# Reading the interface of a minibinder and a helix-turn-helix protein

Target, an HTH domain-containing protein from Clostridium chauvoei (possibly one domain of it): MTGRVLIILRILSDKKIHTLEELSYKSEIPSSTIRRYINSFKDFGVEIESTRGPYGGYILKKFYYM

Starting design, a helical minibinder of 84 residues: SEDDLDELKTFVLDVFLEEVEETDDLDEVREKVGDKAIKKVLDIIKRNGSSDWRELARYVVNKIYILLKLLAFEIAEEDAEEEQ

This is the structural model for those sequences.
């Protein structure tokens, strides 16, 4: 068990915006996999905001119970 | 305080990452992370003297639950890939 999904959450835990490219580079996880993980987060009460653009980014806003 | 909650969140996540390297048993991960998280809450309470321990405890329980569900999601995706 590698906990790859938790690695992404750990990077986002600084509450700063991170680009998909940055997340992929830091985690060594493919961007398509990272998109799947982030899309699933809302089903588990993890609130991620995303921004559009060539270097769109993600920022952790809240865990559901905060 | 919010700083205490952020410290606790980071601690719980880091402990989860450590424990998943040591075992594939999610029940063992839950137990070991739970034990360490309780100790951290007690350390925070001792340090602050007036912390609301109920808020910290509820936060720990909820975070452990969410992180376990995310790990189960990852395992289910890995199993699906093997069946292709």
């Amino acid at each position: 068990m590698t906990g790859r999904v938790l690695i992404i959450l750990r990077i986002l835990s600084d509450k700063k915006i991170h680009t998909l490219e940055e997340l992929s580079y830091k985690s060594e996880i493919p961007s398509s996999t990272i998109r799947r993980y982030i899309n699933s987060f809302k089903d588990f009460g993890v609130e991620i905001e995303s921004t559009r653009g060539p270097y769109g980014g993600y920022i952790l806003k809240k865990f559901y119970y905060m | 305080s919010e700083d205490d909650l952020d410290e606790l969140k980071t601690f719980v996540l880091d402990v989860f990452l450590e424990e998943v390297e040591e075992t594939d048993d999610l029940d063992e991960v839950r137990e070991k992370v739970g034990d360490k998280a309780i100790k951290k809450v007690l350390d925070i309470i001792k340090r602050n003297g007036s912390s609301d321990w109920r808020e910290l405890a509820r936060y720990v329980v909820n975070k452990i639950y969410i992180l376990l569900k995310l790990l189960a999601f990852e395992i289910a995706e890995e199993d699906a890939e093997e069946e292709q």

The site combined greasy and charged surfaces. Binder helix 1 lay against target L6, I7, L9 and R10, and the loop after it met target M1. Binder helix 3 ran from target F63 and Y65, across the aromatic patch of Y37, F41 and F44, to the target's N-terminus. All structures and binding outcomes described here were computational predictions, and none was tested by experiment.

## The aromatic patch and the target's first helix

The first mutant, F73W, changed a helix 3 phenylalanine that rested on target Y37, S40 and F44. It was favored by the calculation and became the best design so far. Tryptophan kept those partners and also reached target R36. Its broader ring probably covered more of this surface, offsetting the loss of a hydrogen bond from binder E74 to the backbone of target V5.

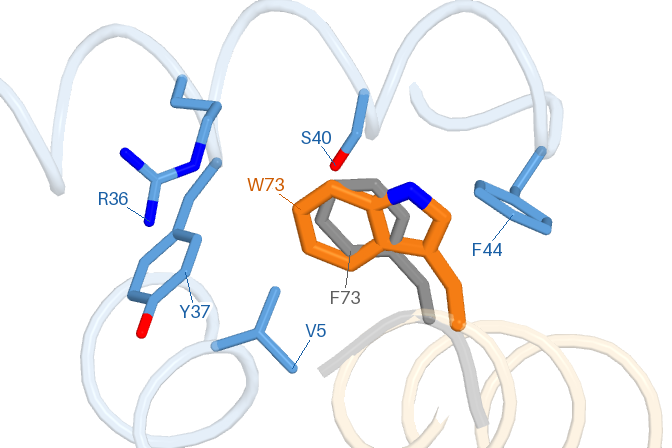
F73W beside target R36, Y37, S40 and F44, with the old side chain gray, the new one orange and target residues blue. Here and below, any dashes link polar atoms that lie close in one sampled model; the text goes by what most predictions agree on, which may be fewer bonds.

T10I/L13I altered helix 1, where binder T10 had grazed target R10 and binder L13 had lain against target L6, L9 and R10. The pair was predicted to be beneficial and was carried forward. I10 now met target S13, while I13 retained L9 and R10. A larger nonpolar side chain at position 10 may have extended the packing, although neither replacement was tested alone.

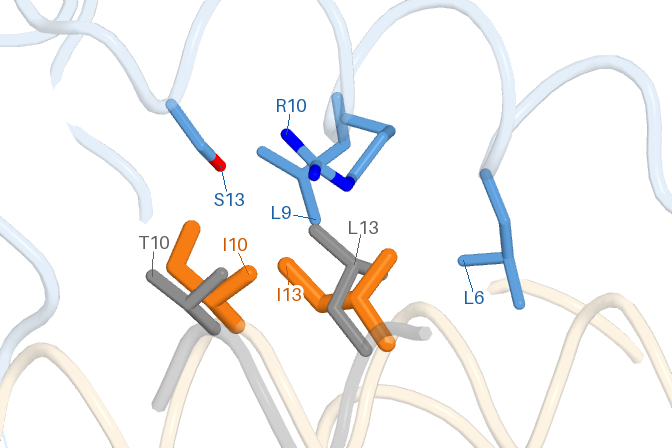
T10I and L13I with target L6, L9, R10 and S13.

Next came L17M/I75M/E81Q. Binder L17 had contacted target L6, I7 and R10, I75 had touched target M1, and E81 had formed a salt bridge with target R36. The calculation favored this mutant, and all three replacements were kept. The methionines preserved their predecessors' partners, whereas Q81 made no lasting contact. Flexible methionines may have let the helices settle differently, since neighboring contacts shifted too, but the credit could not be assigned to one position.

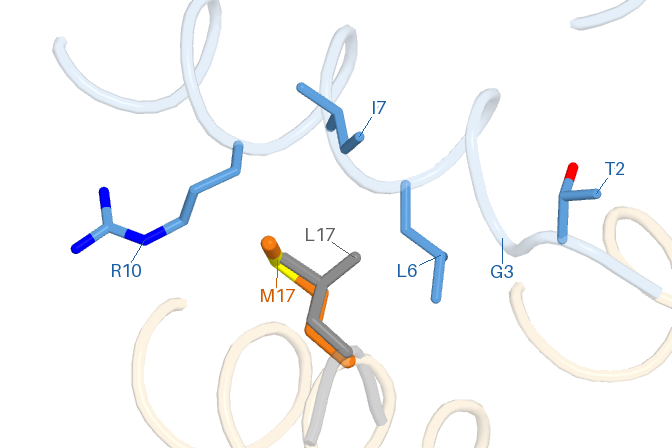
L17M among target T2, G3, L6, I7 and R10.

## The two ends of the target chain

D24K reversed the charge of a binder loop residue that, by this stage, only brushed target M1. It was predicted to be deleterious, so D24 stayed. The lysine lay against M1, but binder V20 lost its contact with target L6. A positive charge might be unwelcome near the target's amino terminus, though a later replacement here suggested that charge alone was not the explanation.

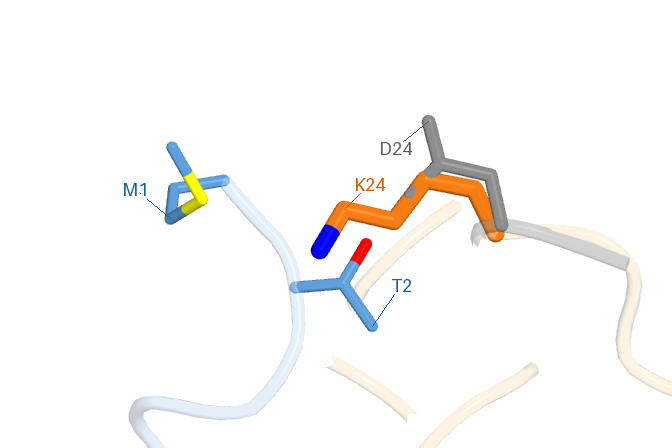
D24K next to target M1 and T2.

At the other end of the site, N62L replaced an asparagine that touched target Y64 and hydrogen-bonded to the backbone of Y65. This mutant was strongly disfavored by the calculation and was dropped. Leucine leaned on Y65, but its side chain could not form a hydrogen bond, which probably left the target backbone without a useful polar partner. Far along the helix, binder E78 also lost its bonds to the backbone of target M1 and T2.

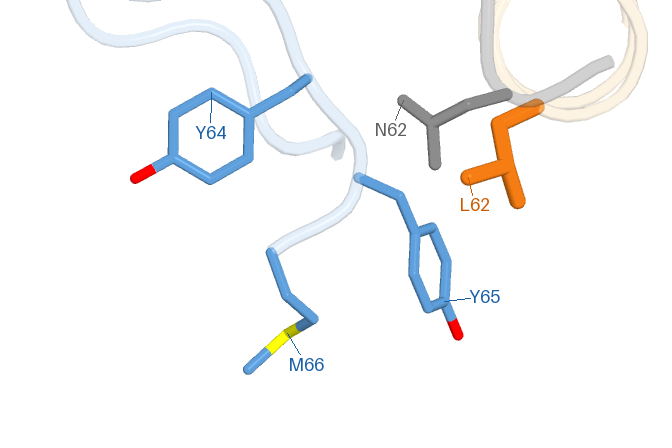
N62L alongside target Y64, Y65 and M66.

## The hydrophobic center and its flanks

L70I exchanged one isomer for another at a binder position seated against target F41 and F44. The replacement was predicted to be damaging, and leucine was retained. Isoleucine still touched both rings and added target V5, so the contacts alone did not explain the result. Its branch point, closer to the backbone, may have fitted the helix or the pocket less comfortably.

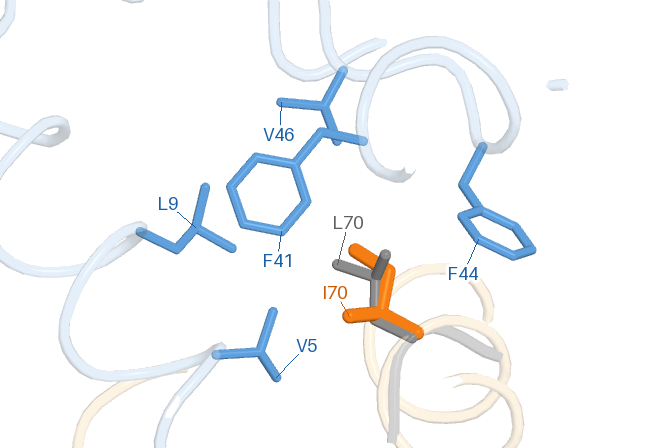
L70I surrounded by target V5, L9, F41, F44 and V46.

I13V/E78Y involved both contacting helices. In the best design so far, I13 touched target R10 and F63, while E78 hydrogen-bonded to the backbone of target M1 and T2 and to the T2 side chain. Predicted to be highly deleterious, the pair was discarded. V13 kept only R10, and Y78 rested on T2 without those hydrogen bonds. Reduced packing, lost polar bonds or the bulk of tyrosine could each have contributed.

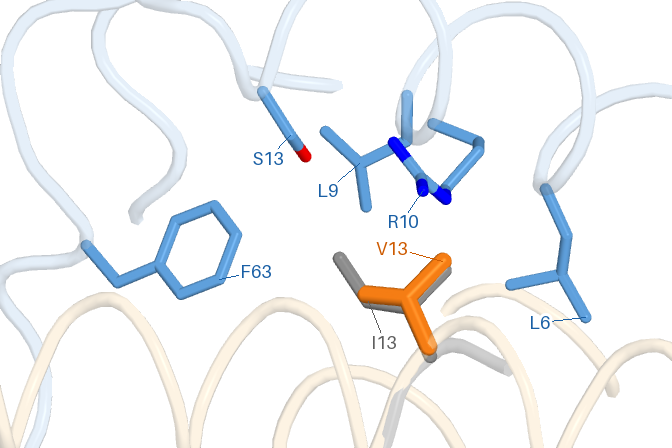
I13V facing target L6, L9, R10, S13 and F63.

K9W/M17S/L70D spanned the interface. Binder K9 had lain on target F63 near the like-charged K15, M17 had covered target L6, I7 and R10, and L70 had met target F41 and F44. The calculation disfavored the combination heavily, and it was not kept. The binder adopted a different pose, with W9 on target F63 and Y64, while S17 and D70 scarcely reached the target. Putting small polar groups in place of two hydrophobic anchors was a likely cause, especially as a carboxylate is costly to bury.

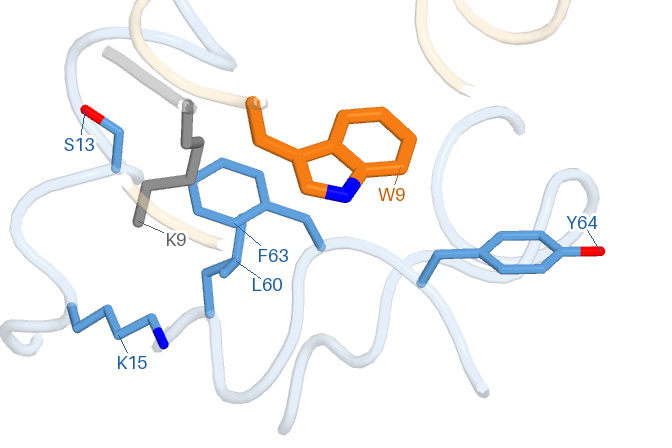
K9W near target S13, K15, L60, F63 and Y64.

## Beside the target's C-terminal strand

Y59F removed the hydroxyl from a helix 3 tyrosine that had no consistent contact with the target. The prediction was that this would be deleterious, and Y59 remained. Phenylalanine found no steady partner either. Distant binder E78 lost its hydrogen bond to the backbone of target T2, but nothing in the local contacts accounted for the outcome.

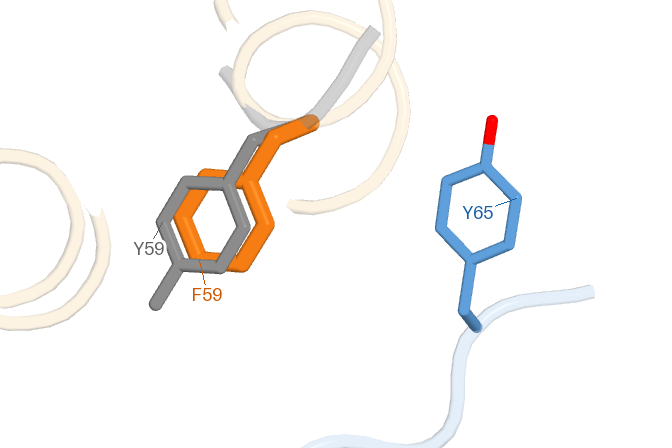
Y59F shown with target Y65.

One helical turn along, K63L replaced a binder lysine that both lay against target F63 and hydrogen-bonded to its backbone. It was predicted to be advantageous and joined the best design so far. Leucine gave up the bond but kept the packing, plausibly offering the aromatic ring a better neighbor than a charged side chain. Changes elsewhere may also have mattered: binder F16 regained target L6 and D24 bonded to the backbone of target M1, although binder N62 and E78 each lost a backbone partner.

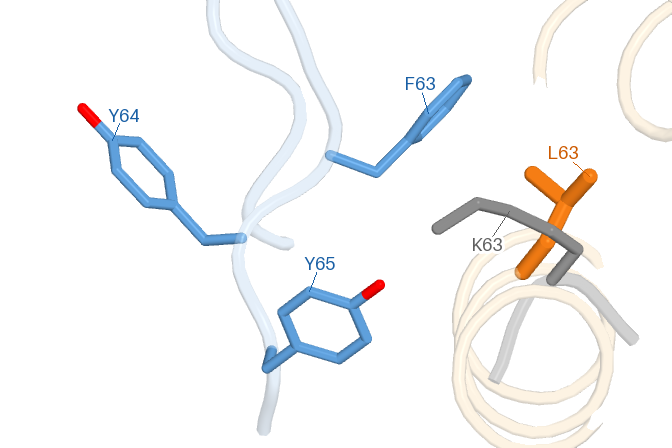
K63L with target F63, Y64 and Y65.

## The surface around target L6 and R10

M17F put a ring where the binder's methionine had contacted target L6, I7 and R10. This was predicted to be neutral, and M17 was left in place. Phenylalanine engaged the same residues, as leucine had originally. The position therefore seemed to accept sizable hydrophobic side chains of different shapes.

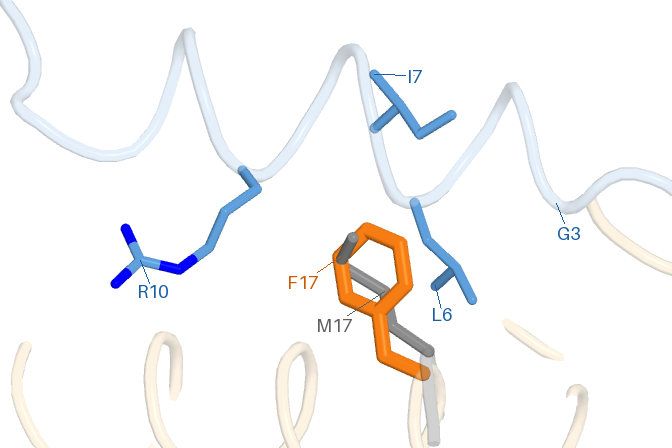
M17F against target G3, L6, I7 and R10.

In I10W/M17L/L71R, the outgoing I10 had only skimmed target R10 and S13, M17 had covered L6, I7 and R10, and L71 had sat on target M1 and L6. The mutant was disfavored by the calculation and set aside. W10 spread over target R10, S13 and D14, but L17 missed I7, and R71 made only glancing contact with T2, G3 and L6. Since leucine had served at position 17 before, a charge in the greasy environment of position 71 was a reasonable suspect, though its effect was not isolated.

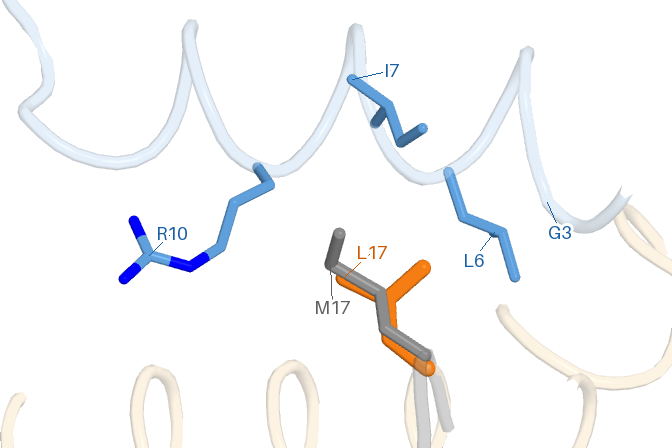
M17L beside target G3, L6, I7 and R10.

## Around target F63 and the N-terminus

I66L changed the branching of a helix 3 residue that rested on target F63. It was predicted to be severely damaging, so isoleucine stayed. Leucine left F63 for target F44, V46 and M66, and binder Y59, N62 and L63 also picked up M66. Meanwhile, binder K9 lost target S13 and F16 lost target L6. The new packing apparently rearranged the target's tail at the expense of contacts along binder helix 1.

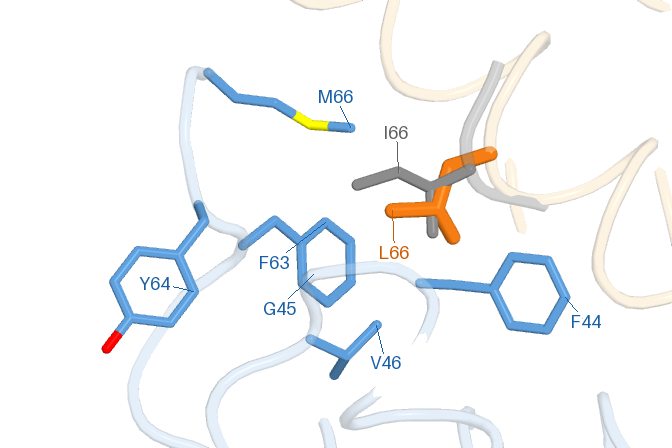
I66L among target F44, V46, F63, Y64 and M66.

D24R returned to the binder loop, where aspartate now touched target M1 and hydrogen-bonded to its backbone. Arginine was predicted to be tolerated, with no clear gain, and was not adopted. It only grazed M1, and binder F16 and V20 lost target L6, while Y59 gained target F63. The aspartate's bond thus appeared dispensable. Why lysine had fared worse was unclear, although it had been tried in a design without K63L.

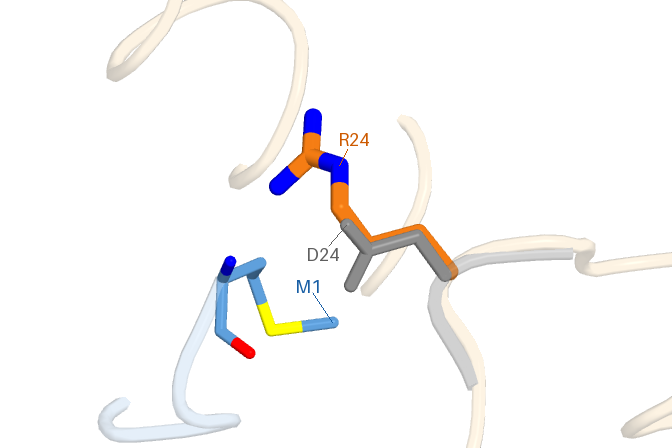
D24R next to target M1.

I66L/E77A combined a change at the isoleucine lying on target F63 with removal of a glutamate that lightly touched target R36. The calculation strongly disfavored the pair, and neither replacement was kept. L66 again moved to target F44, V46 and M66, while A77 remained at the fringe of R36. Because I66L alone had behaved similarly, it probably accounted for most of the damage.

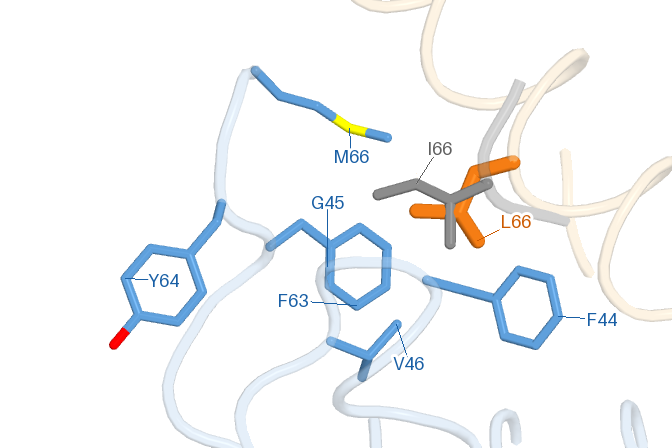
I66L, from the I66L/E77A mutant, with target F44, V46, F63 and M66.

E78D shortened a binder side chain that hydrogen-bonded to target T2. The predicted effect was neutral, and E78 was retained. Aspartate hardly reached T2, which suggested that this bond at the edge of the site contributed little. Its loss alone was therefore unlikely to explain the earlier I13V/E78Y result.

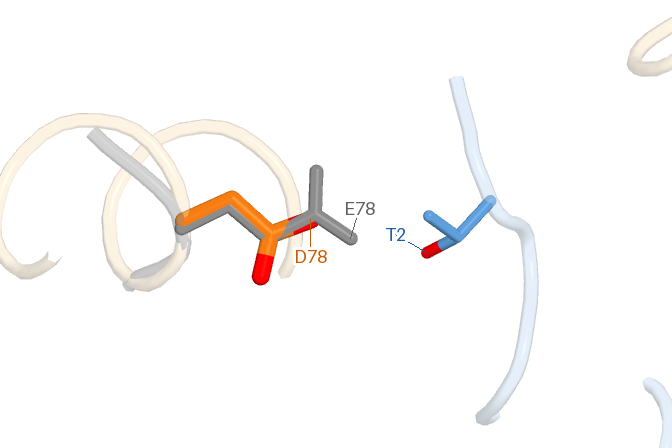
E78D near target T2.

## The interface as a whole

The best design overall carried T10I/L13I/L17M/K63L/F73W/I75M/E81Q. The calculation favored it over the starting design by a wide margin, and its interface was predicted with confidence.

Final design: SEDDLDELKIFVIDVFMEEVEETDDLDEVREKVGDKAIKKVLDIIKRNGSSDWRELARYVVNLIYILLKLLAWEMAEEDAQEEQ

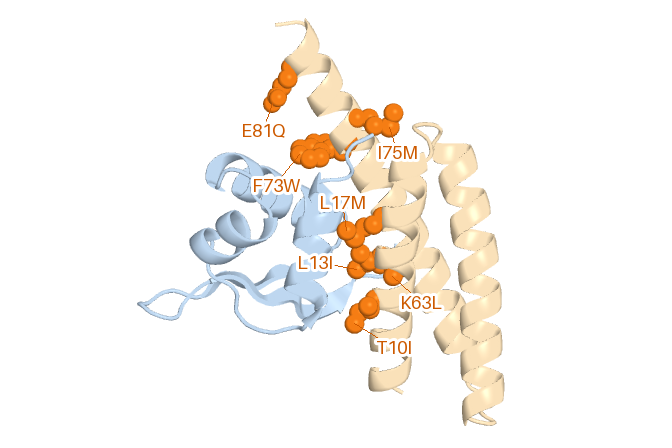
The final complex, with the target pale blue, the binder pale orange and side chains that differ from the start as orange spheres.

For this target, the predictions favored a hydrophobic binder face with closely specified shapes along helix 3. That meant leucine at 63 and isoleucine at 66 against target F63, leucine at 70 against F41 and F44, and tryptophan at 73 across Y37, S40 and F44. Binder L71 and M75 covered target M1. On helix 1, isoleucines at 10 and 13 were favored as a pair, and position 17 accepted methionine or phenylalanine against target L6, I7 and R10.

Polar groups bordered this face. Asparagine at binder position 62, able to bond to the backbone of the target's tail, was much preferred to leucine. Binder D14 paired with target R10, and E74 bonded to target T2 and the backbone of G3 and R4, although neither was varied. Positions 24 and 78 allowed some latitude, tolerating arginine and aspartate respectively.

The predictions argued against swapping the isomers at 66 or 70, removing the amide at 62, and introducing lysine at 24 or phenylalanine at 59. They also disfavored I13V together with E78Y, and the combinations that placed polar or charged side chains at the hydrophobic positions 17, 70 and 71.